The target was bacterial holo-[acyl-carrier-protein] synthase.

Target sequence: MVLGVGLDLVELERIKKIYQRYGNRFAQKILGTKELAHFQEKKNKIEFLASRFAVKEATVKALGTGFTQGINFKDIETLNTPQGKPYLSLSGEAKIWFQKLGAKHSWLSLTHNTLVAGAVVILEG

Starting nanobody, numbered sequentially along the chain: EVQLVESGGGLVQAGGSLRLSCAASGFTSGILRTDWYRQAPGKQRVVVASIYNDGSTKYSNSVKGRFTISRDNAKNTVYLQMNSLKPEDTAVYYCAADVWFSGGISIEYWGQGTQVTVSS

Co-folded model of the target and the binder:
């Protein structure tokens, strides 16, 4: 049974403007420790930030919480296997709410083009 | 669920060596990666070494060449061999694991931490 669905689209130009204004302070505010380590290696900083922001937004929409209840952007990290496959790592309050929801299965997909980054998260019980 | 228990911390003189252990129990077959973090007094917690389920490893620049992460699959234990220790390596060291859940999502579990103090 589907317990939640979250979808988010993030314009790359919006992220570019924020990053131009705030630089690494923006990245440090939204990226968790493991994401930030990866971010420092990336050439396309804007695409990385936009995709991670979209995943974080989609996740809290699927949880039904938004960024409330003590849930931090840093609690929701998109990481990669050694083979490059993306996966979601939940910690902190995001982990607690995920477990409270009683989810037993979850699905993540993300995509981008030259204009937007998008993410969908589906939670099943 | 996964439970992680660190051990092996202590006091050591600069230039010395120490080996930390992170013993995992529970659903250990679901562990995708295990990370060693450290948190020095007044500093943010940072990742120093990682080992993935395929055996590949990553290190921060501050420890590369001095620290080695490894795993004993038979014991479900991840080690951090720390050589050529410096006073700036003084910190509480934590292990954490990302454990597979499903559909591209994992849950992160943490150990309690172990203190490493490097005296000059």
């Amino acid at each position: 049974m589907v317990l939640g669905v979250g979808l988010d689209l993030v314009e790359l130009e919006r992220i570019k403007k924020i990053y131009q204004r705030y630089g690494n302070r923006f990245a440090q505010k939204i990226l968790g420790t493991k994401e930030l380590a990866h971010f420092q290696e990336k050439k396309n900083k804007i695409e990385f930030l936009a995709s991670r922001f979209a995943v974080k937004e989609a996740t809290v929409k699927a949880l039904g919480t938004g960024f409330t209840q003590g849930i931090n952007f840093k609690d929701i990290e998109t990481l990669n296997t050694p083979q490059g496959k993306p996966y979601l790592s939940l910690s902190g309050e995001a982990k607690i709410w995920f477990q409270k929801l009683g989810a037993k299965h979850s699905w993540l997909s993300l995509t981008h083009n030259t204009l937007v980054a998008g993410a969908v998260v589906i939670l099943e019980g | 669920e996964v439970q992680l228990v660190e051990s092996g911390g202590g006091l050591v003189q600069a230039g010395g060596s120490l080996r930390l252990s992170c013993a995992a129990s529970g659903f250990t077959s679901g562990i995708l990666r295990t990370d060693w973090y450290r948190q020095a007094p007044g500093k943010q917690r940072v990742v120093v070494a990682s080992i993935y389920n395929d055996g590949s490893t990553k290190y921060s620049n501050s420890v590369k060449g001095r620290f080695t992460i490894s795993r004993d699959n038979a014991k479900n234990t991840v080690y951090l061999q720390m050589n050529s220790l410096k006073p700036e390596d003084t910190a509480v060291y934590y292990c954490a694991a990302d454990v597979w859940f499903s559909g591209g999502i994992s849950i992160e579990y943490w150990g309690q931490g172990t203190q490493v103090t490097v005296s000059s």

All structures and outcomes here were predicted by computer, not measured.

The first step was F101R, in the nanobody's CDR3 loop, where F101 rested against the target's F98, A103 and K104. The variant was expected to be a weaker binder than the starting design, which remained the parent sequence. No reliable pose emerged, but a charged arginine was probably a poor substitute for an aromatic ring on this largely nonpolar patch.

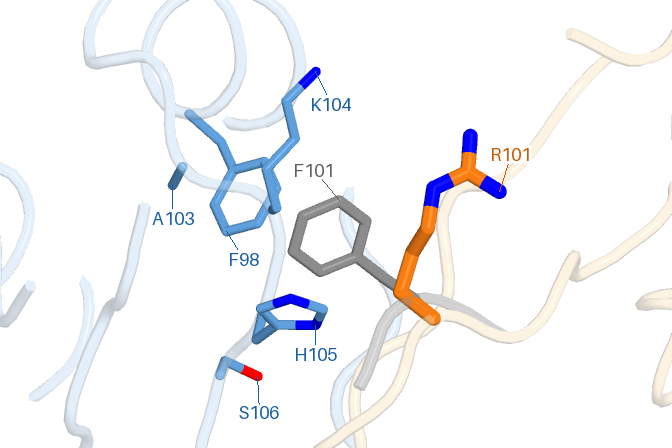
F101R beside target F98, A103 and K104, with the old side chain gray, the new one orange and target residues blue. Throughout, dashed lines are the polar contacts of just the one model drawn; the text goes by what most predictions agree on, which may be fewer bonds.

Next came I107L, at a CDR3 residue that touched the target's L90, K95 and F98. The modelled interface improved greatly, and this became the parent sequence. Leucine kept those contacts and also reached target Q99. The two side chains are the same size and similarly hydrophobic, so the gain likely came from shape, with leucine branching farther from the backbone.

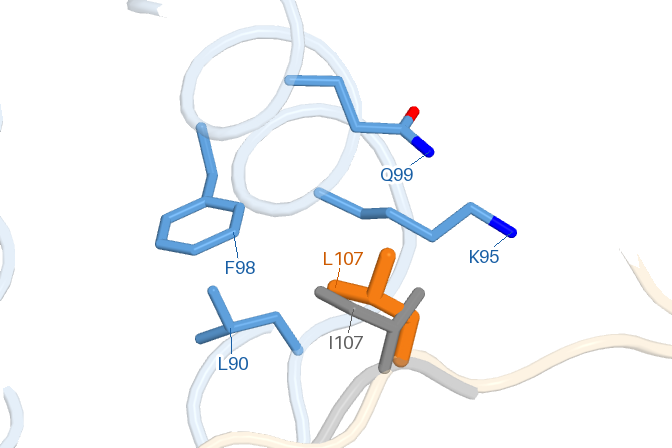
I107L among target L90, K95, F98 and Q99.

E108L changed the neighboring residue. The glutamate formed a salt bridge with target K34, lay against S91 and made backbone hydrogen bonds to L90 and K95, while sitting near the like-charged E77. This version was expected to be a stronger binder and was carried forward. Leucine preserved the S91 contact and backbone bonds, while the nanobody's D35 paired with target K34, and framework residues R45 and V47 met target T33 and K34, respectively. Relieving repulsion from E77 may have outweighed losing a salt bridge that another acid could supply.

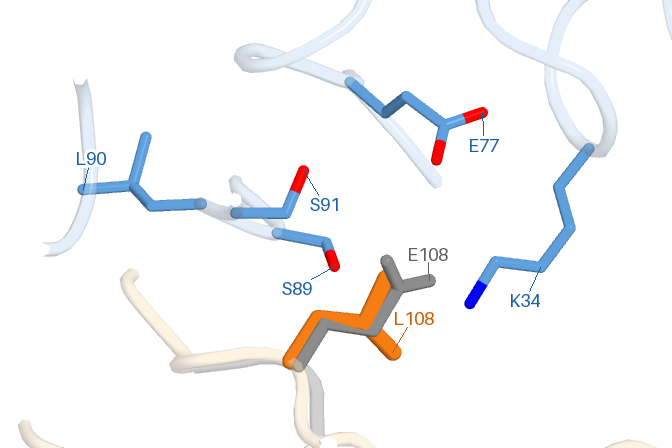
E108L with target K34, E77, L90 and S91.

D98E lengthened a CDR3 acid that paired with target K34 and hydrogen-bonded to Y87 and S89. The modelled interface deteriorated, and the parent sequence stood. Glutamate held on to K34 and S89, but lost the Y87 bond and approached target E77, a possible source of repulsion. Farther along the loop, the nanobody's S102 traded its bonds to target S106 for one to H105.

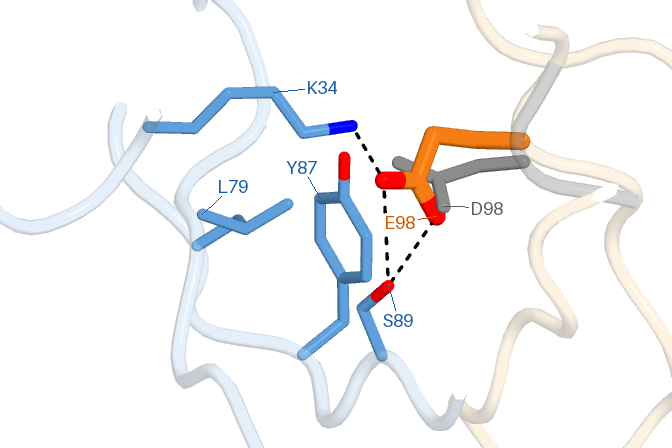
D98E with target K34, L79, Y87 and S89.

G104H added a side chain to a CDR3 glycine whose backbone bonded to that of target L88. Predicted binding was essentially unchanged, so glycine stayed. Histidine kept that bond, leaned on target W107 and bonded to the backbone of S106 and L108, while the nanobody's S102 lost a bond to target S106. There was apparently room for the ring, but the added contacts brought no clear benefit.

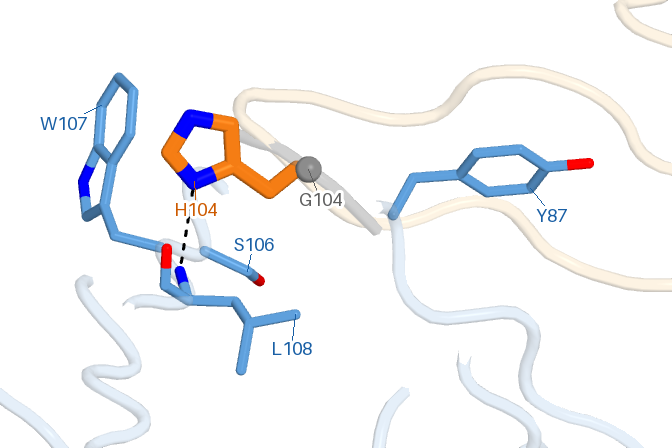
G104H near target Y87, S106, W107 and L108.

The next step combined S56L/W100M/S106V. In CDR2, S56 only grazed target P82. In CDR3, W100 had no consistent partner, while S106 lay against target Y87, paired backbones with L88 and L90, and offered its hydroxyl to the L88 backbone. The result was expected to be a much weaker binder and was dropped. It could not be placed confidently on the target. S106V altered the most engaged position, though its effect could not be separated from the others.

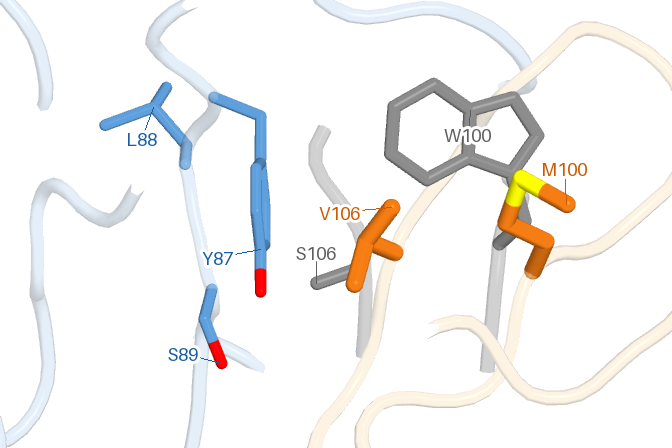
S106V and W100M with target Y87, L88 and S89.

R33E/D98E/S106A joined a CDR1 charge reversal to two CDR3 changes. R33 sat near the target's similarly positive K34, D98 bonded to target K34, Y87 and S89, and S106 ran along the target strand from Y87 to L90. The modelled interface improved, and all three changes entered the parent sequence.

E33 now formed a salt bridge with target K34 and a hydrogen bond to Y87. E98 kept its links to target K34 and S89 and touched L79, while A106 retained the Y87 contact and backbone pairing without a hydroxyl. Since D98E alone had been unfavorable, context mattered. Plausibly E33 turned repulsion into attraction and replaced the Y87 bond that D98E gave up, but no single change could be credited.

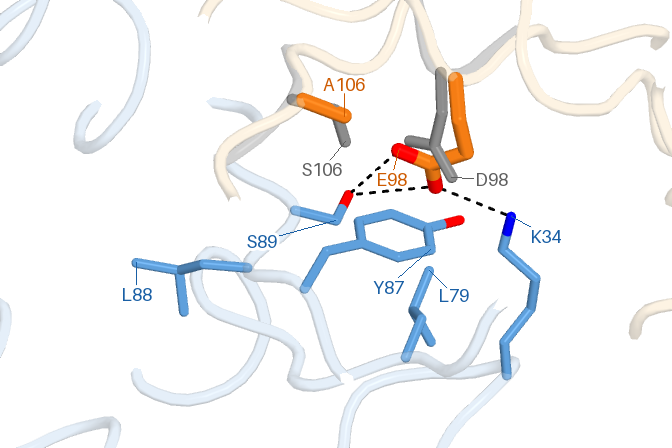
S106A and D98E with target K34, L79, Y87, L88 and S89.

G103A/A106D/L107D fell entirely within CDR3. G103 brushed target S106, W107 and L108, A106 sat against target Y87, and L107 contacted target L90, K95, F98 and Q99. Expected binding was far weaker, and the changes were discarded. The prediction gave no dependable pose. Aspartate is costly to withdraw from water, so putting it at closely packed nonpolar positions was a likely problem.

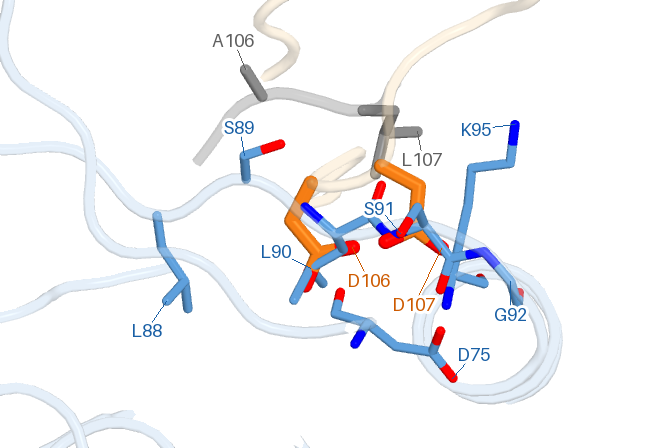
A106D and L107D, laid onto the parent sequence's pose, near target L88, S89, L90 and K95.

S102T added a methyl group to a CDR3 serine that hydrogen-bonded to target K104 and S106. With threonine the modelled interface deteriorated, so serine was retained. T102 only skimmed target K104, H105 and S106, and the nanobody's adjacent F101 lost its contacts with target F98, A103 and K104. The branched side chain may have nudged this part of the loop off the surface.

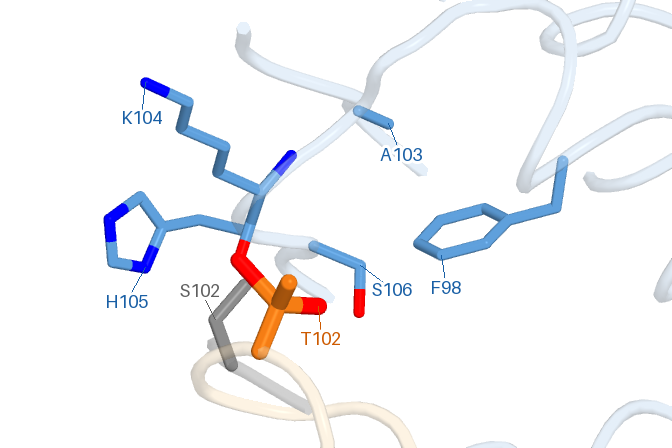
S102T with target F98, A103, K104, H105 and S106.

G104H/I105L/L108D followed, again in CDR3. G104 bonded to the backbone of target L88, I105 nestled among target L88, L90, F98 and S106, and L108 met target L90, S91 and K95. The combination was expected to be a far weaker binder and was set aside. No trustworthy pose was available to explain it. G104H had been tolerated in an earlier parent sequence, which cast more suspicion on the other two changes.

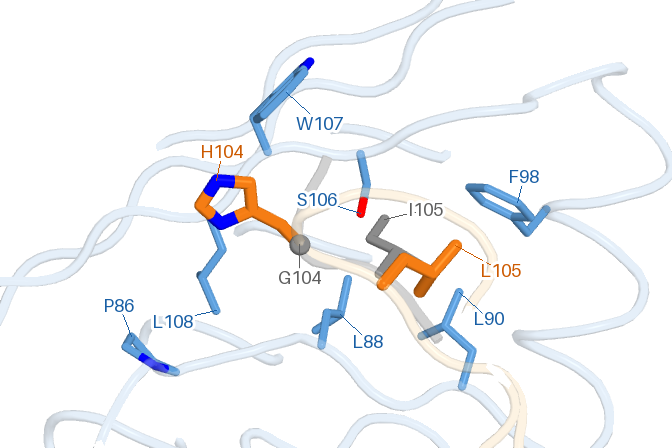
I105L and G104H with target L88, L90, F98 and W107.

E98Q removed the charge from the CDR3 glutamate that paired with target K34 and contacted L79 and S89. The modelled interface held about level, and the parent sequence kept E98. Glutamine maintained the L79 and S89 contacts but lost the salt bridge, while the nanobody's S50 gained a hydrogen bond to K34. This charge seemed dispensable, perhaps because the nanobody's E33 and D35 already served that lysine.

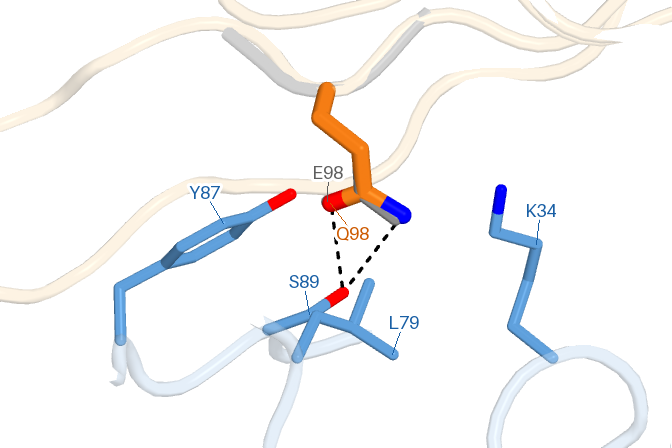
E98Q beside target K34, L79, Y87 and S89.

A106V enlarged the CDR3 alanine that touched target Y87 and paired backbones with L88 and L90. That change alone was expected to make a much weaker binder, and it was not kept. The model found no convincing placement. Serine and alanine had both fitted here, suggesting that valine was too bulky where the two backbones drew together.

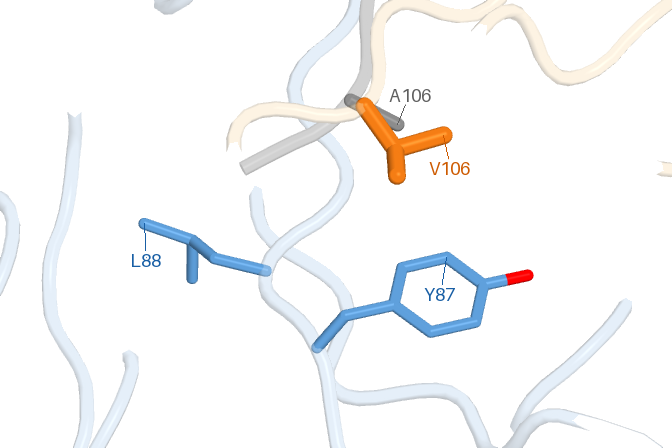
A106V next to target Y87 and L88.

D54Y/I105L/L108I spanned two loops. In CDR2, D54 touched target P82 and hydrogen-bonded to Q83. In CDR3, I105 occupied the patch around target L88, L90 and F98, and L108 lay against target S91. The modelled interface deteriorated sharply, leaving the parent sequence in place. The pose was too uncertain to interpret. I105L had now appeared in two unfavorable combinations, although neither isolated it.

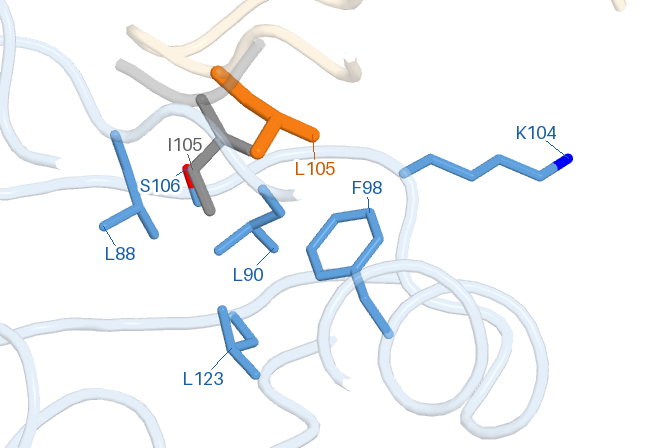
I105L among target L88, L90, F98 and L123.

In K58N/I105Y/L108T, the CDR2 change replaced a lysine paired with target E41. The others revisited I105, against target L88, L90, F98 and S106, and L108, beside target S91. A far weaker binder was predicted, and none of the changes was adopted. N58 had no lasting contact, whereas T108 kept those of leucine. Y105 still touched F98 and S106 but left L88 and L90 for target K104 and H105, and CDR1 lost contacts with target Y87. Both the missing salt bridge and the displaced hydrophobic packing could have contributed.

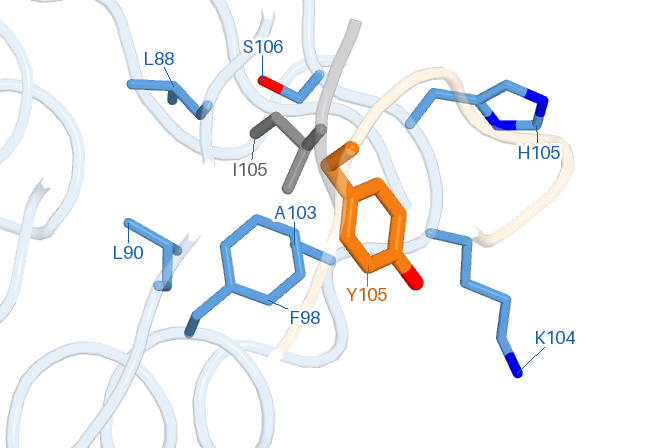
I105Y with target L88, L90, F98, K104 and H105.

A106I returned to the CDR3 alanine lying against target Y87 and bonded to the L88 and L90 backbone. The modelled interface deteriorated severely, so alanine remained. As with valine, no reliable pose emerged, reinforcing the inference that this position had little room for a side chain branched close to the backbone.

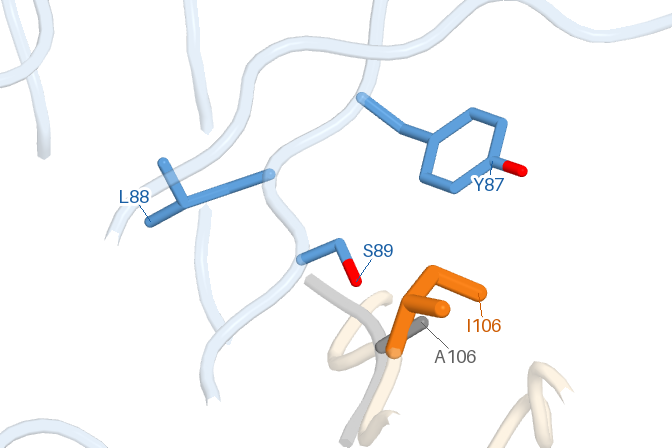
A106I beside target Y87, L88 and S89.

E98Y put an aromatic ring in place of the CDR3 acid that contacted target K34, L79 and S89. This variant was expected to be a weaker binder and was passed over. Tyrosine lay against L79 and S89 without the salt bridge or the S89 hydrogen bond. The nanobody's I105 also lost touch with target L88, and its L107 with target L90. Because neutral glutamine had been tolerated, bulk or the missing hydrogen bond was a likelier cause than lost charge.

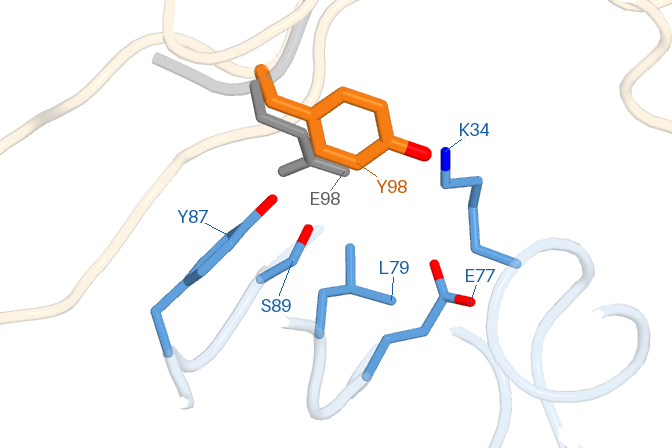
E98Y with target K34, E77, L79, Y87 and S89.

I105W placed the largest side chain at the CDR3 position facing target L88, L90, F98 and S106. The modelled interface deteriorated greatly, and isoleucine stayed. Tryptophan kept all those partners and added target V121 and L123, while the nanobody's E98 lost its contact with target L79. The contacts alone did not explain so large a decline, though fitting the ring may have strained the loop.

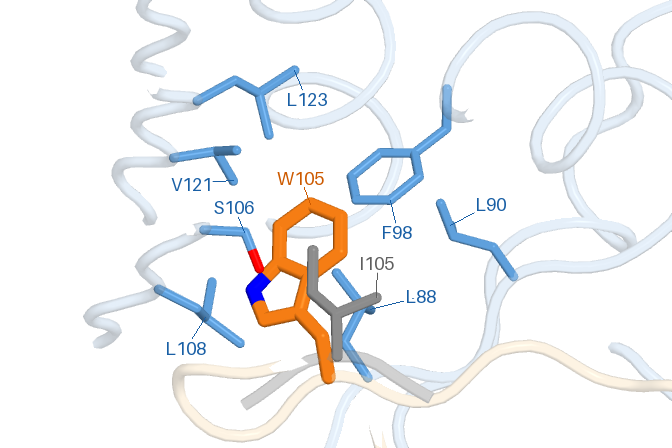
I105W among target L88, L90, F98, V121 and L123.

The best design overall carried R33E/D98E/S106A/I107L/E108L and was expected to be a much stronger binder than the starting nanobody.

Final sequence: EVQLVESGGGLVQAGGSLRLSCAASGFTSGILETDWYRQAPGKQRVVVASIYNDGSTKYSNSVKGRFTISRDNAKNTVYLQMNSLKPEDTAVYYCAAEVWFSGGIALLYWGQGTQVTVSS

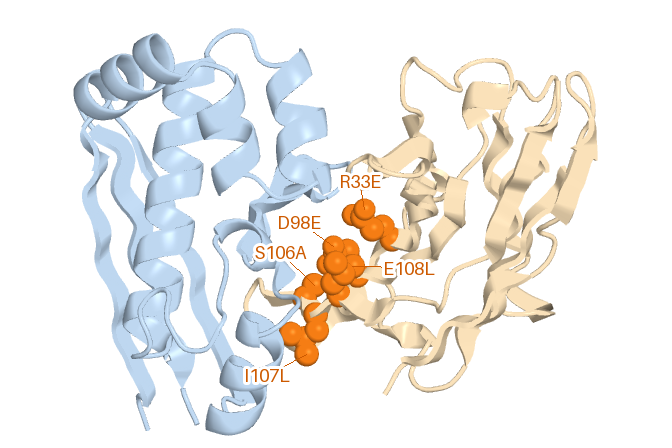
The whole final complex, with the target pale blue, the nanobody pale orange and side chains that differ from the start as orange spheres.

Taken together, the predictions favored a CDR3 that paired its backbone with target L88 and L90 through nanobody positions 104, 106 and 108, while gathering hydrophobic side chains around target F98. The preferred set was phenylalanine at 101, isoleucine at 105 and leucine at 107, with serine at 102 and a small residue, alanine or serine, at 106. Leucine was favored over glutamate at 108, near target E77. Around target K34, the best design offered acids at 33, 35 and 98, although glutamine served about equally at 98.

The predictions argued against arginine at 101, threonine at 102, valine or isoleucine at 106, tyrosine at 98 and tryptophan at 105. Combinations that put aspartates along 106 to 108 or replaced I105 also fared poorly. Overall, they favored side chains that fitted the available space and suited nearby charges over those that simply touched more of the target.